# Fitting a minibinder to a PadR family regulator

A tyrosine projects from one of the target's helices, with a proline beside it and charged side chains nearby. The target is a PadR family transcriptional regulator from Actinomycetota, and the binder is a helical miniprotein of 68 residues. All structures and outcomes here come from computer prediction rather than measurement, so real binding may differ.

Target sequence: MPPHDPQMLKGVLGLLLLSMLSTGENYGYGIVTQLRAVGFDDLAEGTVYPGLTRLEAAGLLESHLVRSDSGPARKYYRLTSAGRAELTLRRAAWDGLVASVETATSDLTSDATTHAAPAAEHTTGDPA

Starting binder sequence: SRLEKLKIAAKFYREIRKSAEEYDDLGEEEKLEDANEAIKAEIIDKFEMDEEGAEELFKDLMEYLAQQ

Backbone model:
């Protein structure tokens, strides 16, 4: 896979980090490993650690040292309540952006009429 | 050794500073503060230190880089 555009990664790094921590706490290098496993092989550690500290400074993450009586310390991060709310908002915003980009670029590469779903006739019946 | 840790930490710090130039639109002082906090967090993970140990290595790192 070619490397991702750094400017595009800049726009989603916070979303990625919040998402990786949604299933439980982890430490910085563990999060790097998770991101690489899902397709971000080109993501530098030098990008992840500042992203984590920035999210923590914003109150979206919190951290604590995990240590034993005789073992080394590790700094684990977890989502705060504000972090979980922010993940939801950022995920929805990203999904909307992806849908808009897909619409704008799909018309350039294919006949959009061959992929059109039937018009939904009852989807507007639910009030807010 | 301590010197080997400093060389490794210096490499990580340079990567953090380079990444900040690519990804961040922050002021220079804020970028420096973010980089310094990030390297301390990375030191804890990579060398399995507590916060006091990481702070001490960070101070040594700053002296090490100043001599380069």
């Amino acid at each position: 896979m070619p490397p991702h555009d750094p400017q595009m990664l800049k726009g989603v790094l916070g979303l990625l980090l919040l998402s990786m921590l949604s299933t439980g706490e982890n430490y910085g290098y563990g999060i790097v490993t998770q991101l690489r496993a899902v397709g971000f092989d080109d993501l530098a550690e030098g990008t992840v650690y500042p992203g984590l500290t920035r999210l923590e400074a914003a109150g979206l993450l919190e951290s604590h040292l995990v240590r034993s009586d005789s073992g080394p310390a590790r700094k684990y991060y977890r989502l705060t309540s504000a972090g979980r709310a922010e993940l939801t908002l950022r995920r929805a915003a990203w999904d909307g952006l992806v849908a808009s980009v897909e619409t704008a670029t799909s018309d350039l590469t294919s006949d959009a009429t061959t992929h059109a779903a039937p018009a939904a006739e009852h989807t507007t019946g639910d009030p807010a | 050794s301590r010197l080997e840790k400093l060389k490794i930490a210096a490499k990580f710090y340079r990567e953090i500073r380079k990444s900040a130039e690519e990804y961040d639109d922050l002021g220079e002082e804020e970028k420096l503060e973010d980089a310094n906090e990030a390297i301390k967090a990375e030191i804890i993970d990579k060398f399995e230190m507590d916060e006091e140990g990481a702070e001490e290595l960070f101070k040594d790192l700053m002296e090490y880089l100043a001599q380069q």

That tyrosine is the target's Tyr49. Each round mutates the current lead, meaning the best design so far, and is judged against it.

## The first loop and the helices on either side

What happens when E22D and Y23R alter the end of the binder's helix 1 and the following loop? The pair is predicted to be damaging. Binder Tyr23 originally rests against target Lys10 and Thr47, with a backbone hydrogen bond to Lys10, while Glu22 only grazes the target. The variant cannot be placed reliably, and neither mutation can be singled out.

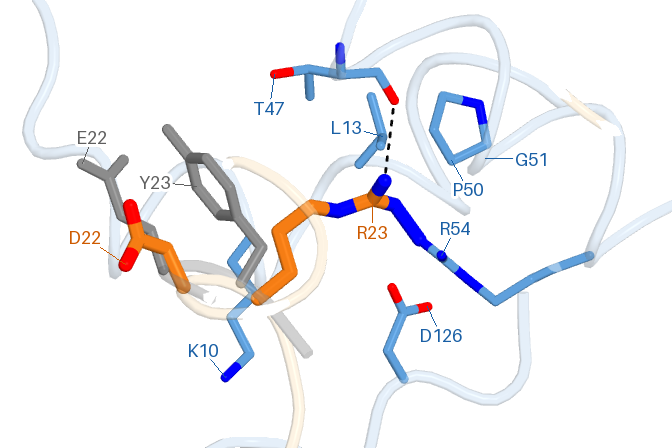
Y23R and E22D near target Lys10, Thr47 and Arg54, with old side chains gray, new ones orange and target residues blue. In every panel, a dashed line is a polar contact in that particular model; a bond that most other predictions lack is treated as absent in the text.

How does D45S, in helix 2, fare? It is predicted to destabilize the complex severely. Binder Asp45 lies against target Tyr27 and Tyr49 and hydrogen-bonds to Tyr49 and the Gly28 backbone. No dependable pose emerges with serine, which may be too short to span these partners.

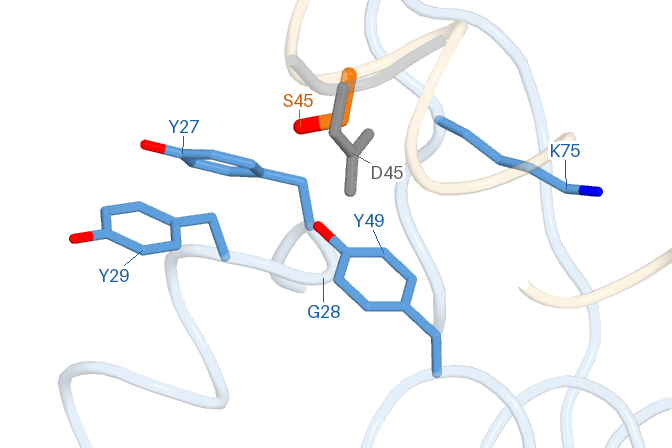
D45S, overlaid on the earlier pose, among target Tyr27, Gly28 and Tyr49.

What about Y23M in the loop with E42F in helix 2? The combination is predicted to be tolerated, with no clear gain, and is not kept. Binder Met23 gives up the tyrosine's contacts and just brushes target Arg54. Phe42 meets target Tyr49 as the glutamate does, without putting a negative charge near target Glu45. Contacts elsewhere come and go, so the effects may cancel.

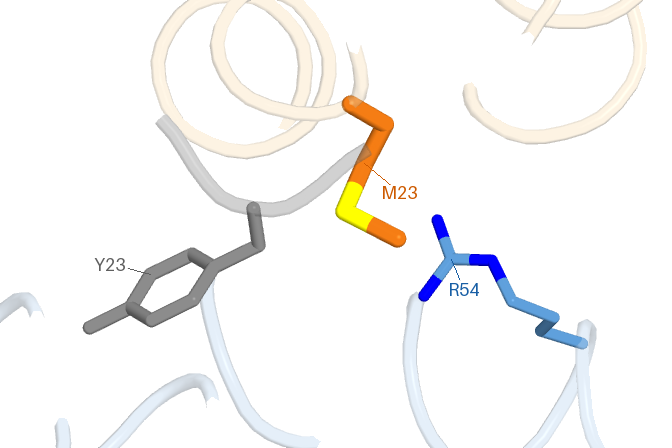
Y23M beside target Arg54, with the old binder overlaid on the new pose.

How does helix 1 respond to F12M and I16F? This variant is predicted to bind more weakly. In the current lead, Phe12 hardly reaches target Glu45, while Ile16 sits on target Gly46 and Pro50. A ring at position 16 may be too bulky, but without a trustworthy pose this remains a guess.

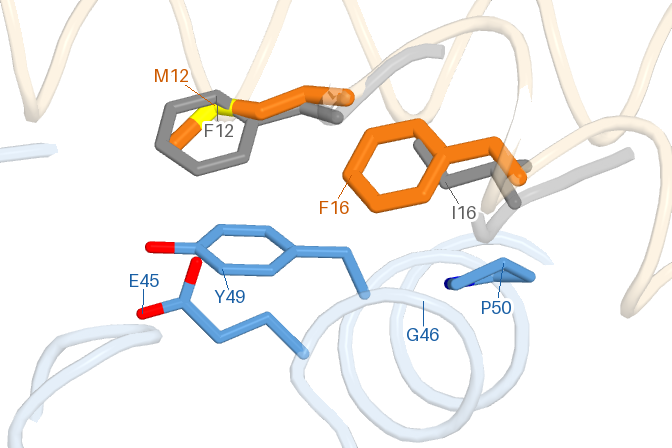
I16F and F12M facing target Glu45, Gly46, Tyr49 and Pro50.

What follows from D24L in the loop and K46H in helix 2? Together they are predicted to destabilize the complex. Binder Asp24 forms a salt bridge with target Arg54, as binder Lys46 does with target Glu45. Losing these charge pairs is a plausible cause, although the variant's placement is uncertain.

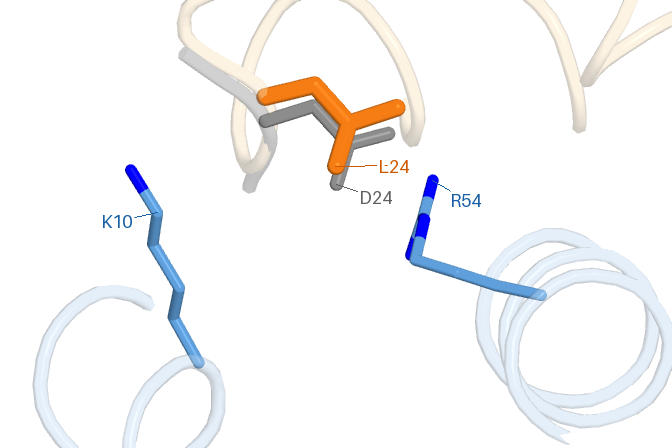
D24L, overlaid on the earlier pose, near target Lys10 and Arg54.

## Around the target's Glu45, Tyr49 and Arg54

What do E42W in helix 2 and E48G in the next loop do? They are predicted to stabilize the complex greatly, and this variant becomes the current lead. Binder Trp42 sets a broad ring against target Tyr49 and removes the like charge near target Glu45. Gly48 gives up a salt bridge to target Arg74, while binder Phe12 settles onto target Glu45 and Gly46. Relief of repulsion may contribute, but the credit belongs to the pair.

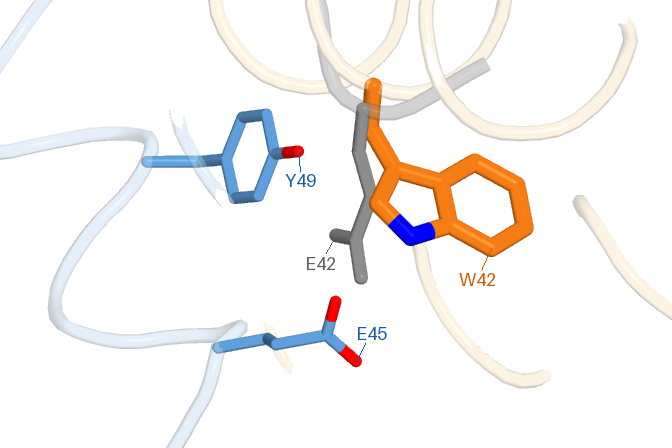
E42W beside target Glu45 and Tyr49.

Where does D45T leave this design? It is predicted to bind far more weakly. In the current lead, Asp45 hydrogen-bonds to target Tyr49 and the Lys75 backbone. Threonine keeps the backbone bond and the contact with target Tyr27 but loses Tyr49, suggesting that a short hydroxyl side chain cannot replace the carboxylate.

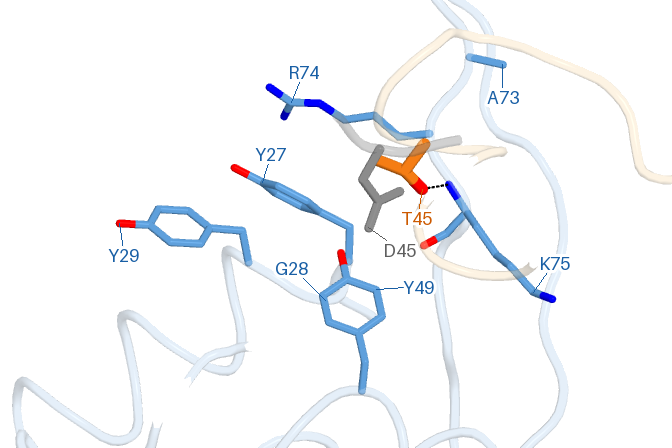
D45T among target Tyr27, Tyr49, Arg74 and Lys75.

How does the first loop take Y23E? The mutation is predicted to be damaging. Binder Tyr23 now leans on target Arg54 and hydrogen-bonds to it. Glutamate makes a salt bridge there instead, while binder Glu22 loses contact with target Lys10. The charge pair may not repay the loss of the ring and the cost of shedding water.

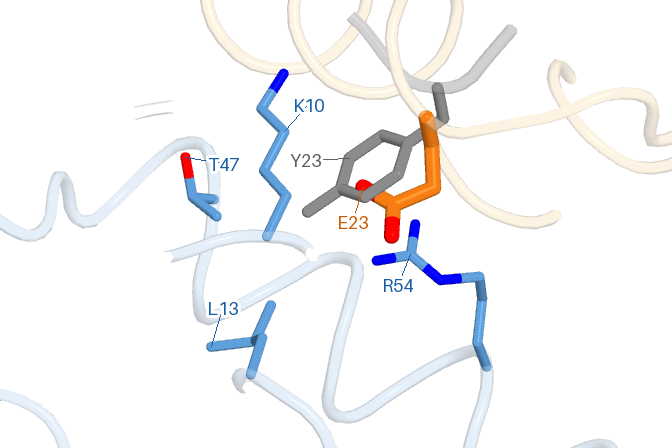
Y23E near target Lys10, Thr47 and Arg54.

What does F12M do alone in helix 1? It is predicted to be advantageous and is carried forward. Binder Met12 stays against target Glu45 but leaves Gly46, which binder Ile16 now contacts. Binder Trp42 also gains packing and a hydrogen bond with Glu45. The flexible methionine may let its neighbors settle, which casts suspicion on I16F in the earlier pairing, though the background differs.

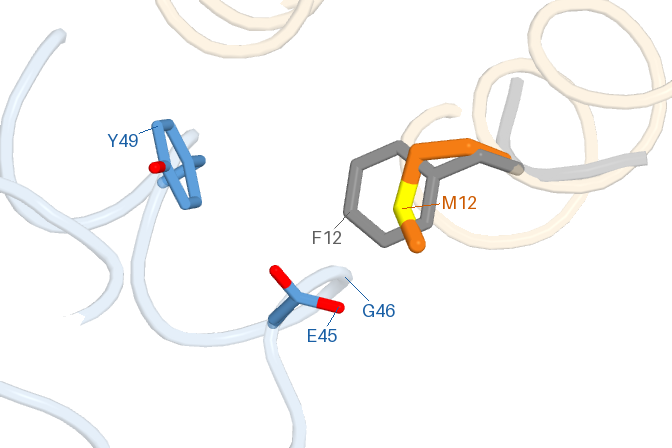
F12M beside target Glu45, Gly46 and Tyr49.

Does W42F change the picture? Yes, it is predicted to destabilize the complex. Binder Phe42 still touches target Tyr49, but its smaller ring has no NH donor and loses both the packing and the hydrogen bond with target Glu45. A salt bridge from binder Asp50 to target Arg67 also disappears.

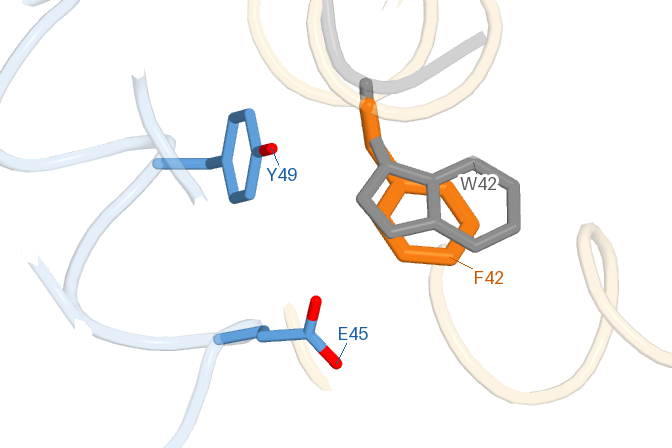
W42F next to target Glu45 and Tyr49.

## Helix 2 between Tyr49 and the target's strands

What comes of E15T in helix 1 with A41L in helix 2? The pair is predicted to be very damaging. Binder position 15 only skims target Gly46 either way. Leu41 keeps the alanine's contact with target Tyr49 and adds Lys75, but binder Ile44 loses target Leu65, Ala73 and Arg74. The larger side chain may prop the helix away from the strands.

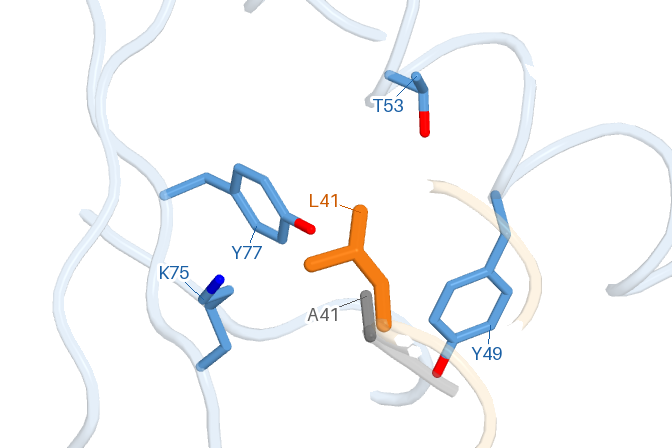
A41L among target Tyr49, Thr53, Lys75 and Tyr77.

And if I16T accompanies W42F? Predicted binding is much weaker. Binder Phe42 again loses target Glu45, and Thr16 keeps target Pro50 but not Gly46. The drop exceeds that of W42F alone, suggesting that the smaller, polar threonine fills this spot less well than isoleucine.

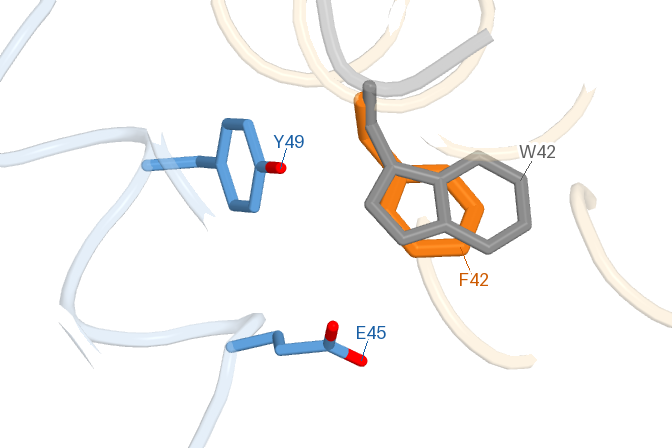
W42F with target Glu45 and Tyr49.

How does an aromatic ring fare in D45Y? It is predicted to destabilize the complex sharply. Binder Tyr45 lies against target Tyr27 and Tyr29 but lacks the aspartate's hydrogen bonds to Tyr49 and the Lys75 backbone. Ring packing apparently cannot substitute for that polar fit.

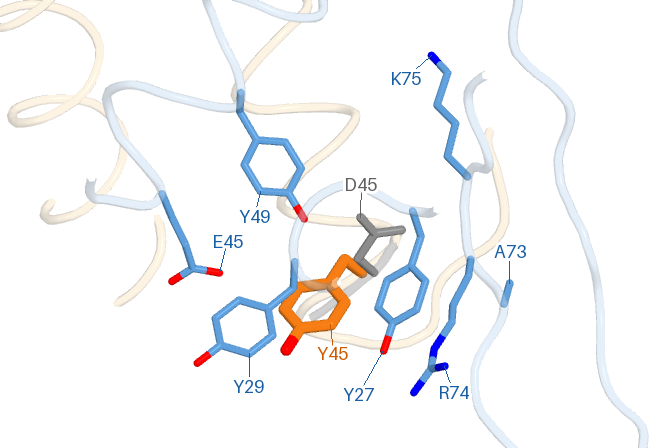
D45Y among target Tyr27, Tyr29, Tyr49 and Lys75.

What is the effect of I16V with W42K? This variant is predicted to bind far more weakly. Binder Lys42 still contacts target Tyr49 and Glu45, trading the hydrogen bond for a salt bridge, while Val16 scarcely reaches target Gly46 and Pro50. Binder Met12 also loses Glu45. Reduced nonpolar bulk at either mutated position could be responsible.

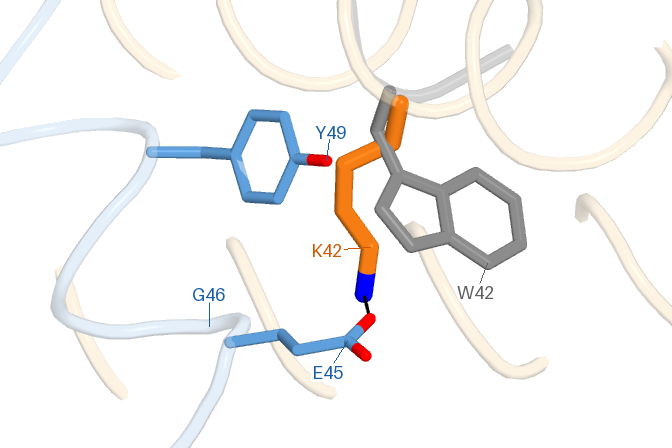
W42K near target Glu45, Gly46 and Tyr49.

What does the polar substitution A41Q bring? It is predicted to be damaging. Like leucine, binder Gln41 touches target Lys75 as well as Tyr49, and binder Ile44 again loses target Leu65, Ala73 and Arg74. The same loss with two different chemistries points to size as the problem.

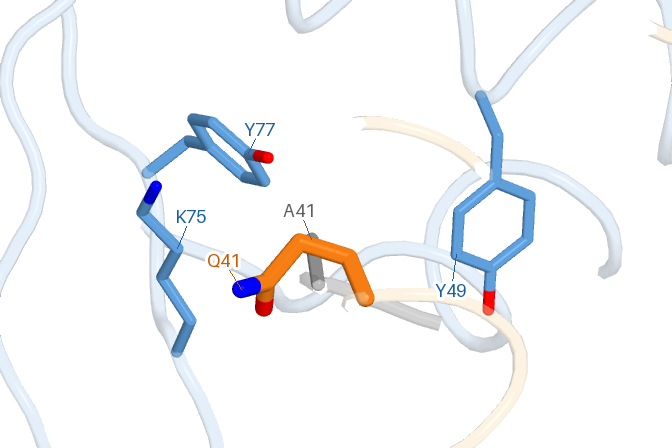
A41Q beside target Tyr49, Lys75 and Tyr77.

## The target's Pro50 and Arg54

How do Y23M in the loop and D34I in helix 2 behave together? The variant is predicted to bind more tightly and becomes the current lead. Binder Met23 contacts target Pro50 and Arg54, in place of the tyrosine's Thr47 and Arg54. Ile34 covers target Pro50, Thr53 and Arg54, a patch that Asp34 only grazes, and binder Asp25 gains a salt bridge to Arg54. Fuller nonpolar packing probably helps, though neither mutation is tested alone.

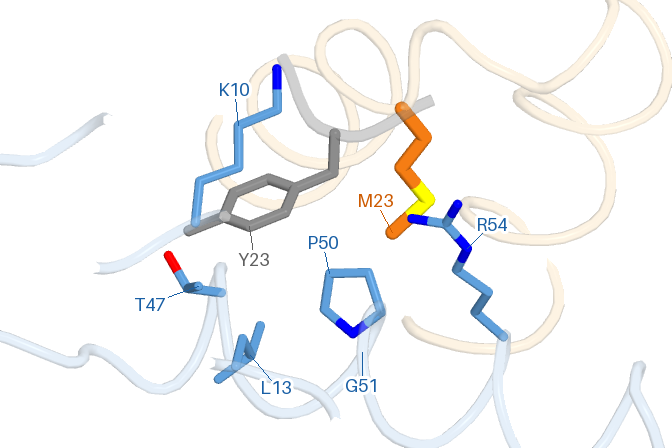
Y23M near target Thr47, Pro50 and Arg54.

## The whole interface

The best design overall carries F12M, Y23M, D34I, E42W and E48G. It is predicted to bind far more tightly than the start, and its interface is modelled with confidence.

Final binder sequence: SRLEKLKIAAKMYREIRKSAEEMDDLGEEEKLEIANEAIKAWIIDKFGMDEEGAEELFKDLMEYLAQQ

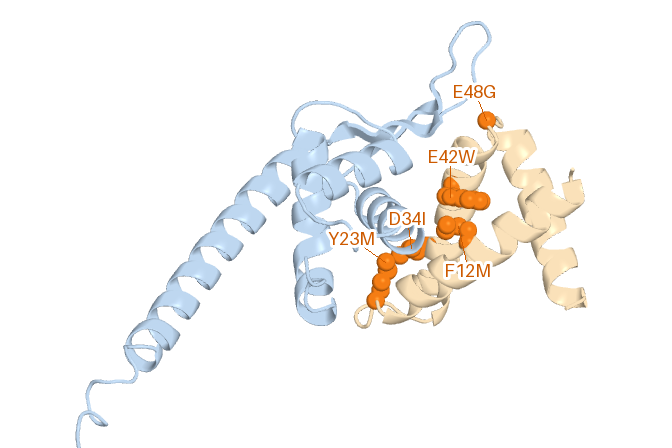
The final complex, with the target pale blue, the binder pale orange and side chains that differ from the start as orange spheres.

The predictions favor a binder that surrounds target Tyr49. Aspartate at binder position 45 hydrogen-bonds to that tyrosine and the target backbone, and serine, threonine and tyrosine all fall far short. Tryptophan at 42 spans target Tyr49 and Glu45 better than phenylalanine does. Alanines at 38 and 41 sit close against Tyr49, and keeping 41 small appears to let binder Ile44 reach the strands.

Around this center, the predictions favor methionine at binder position 12, isoleucine at 16, and Met23 paired with Ile34 over target Pro50 and Arg54. Binder Asp24 and Asp25 complement target Lys10 and Arg54. The results argue against replacing Asp45, enlarging Ala41 and, less certainly, resizing Ile16 or placing an acid near target Glu45. They also caution against trading an aromatic side chain for a salt bridge, since both variants that do so are predicted to bind more weakly.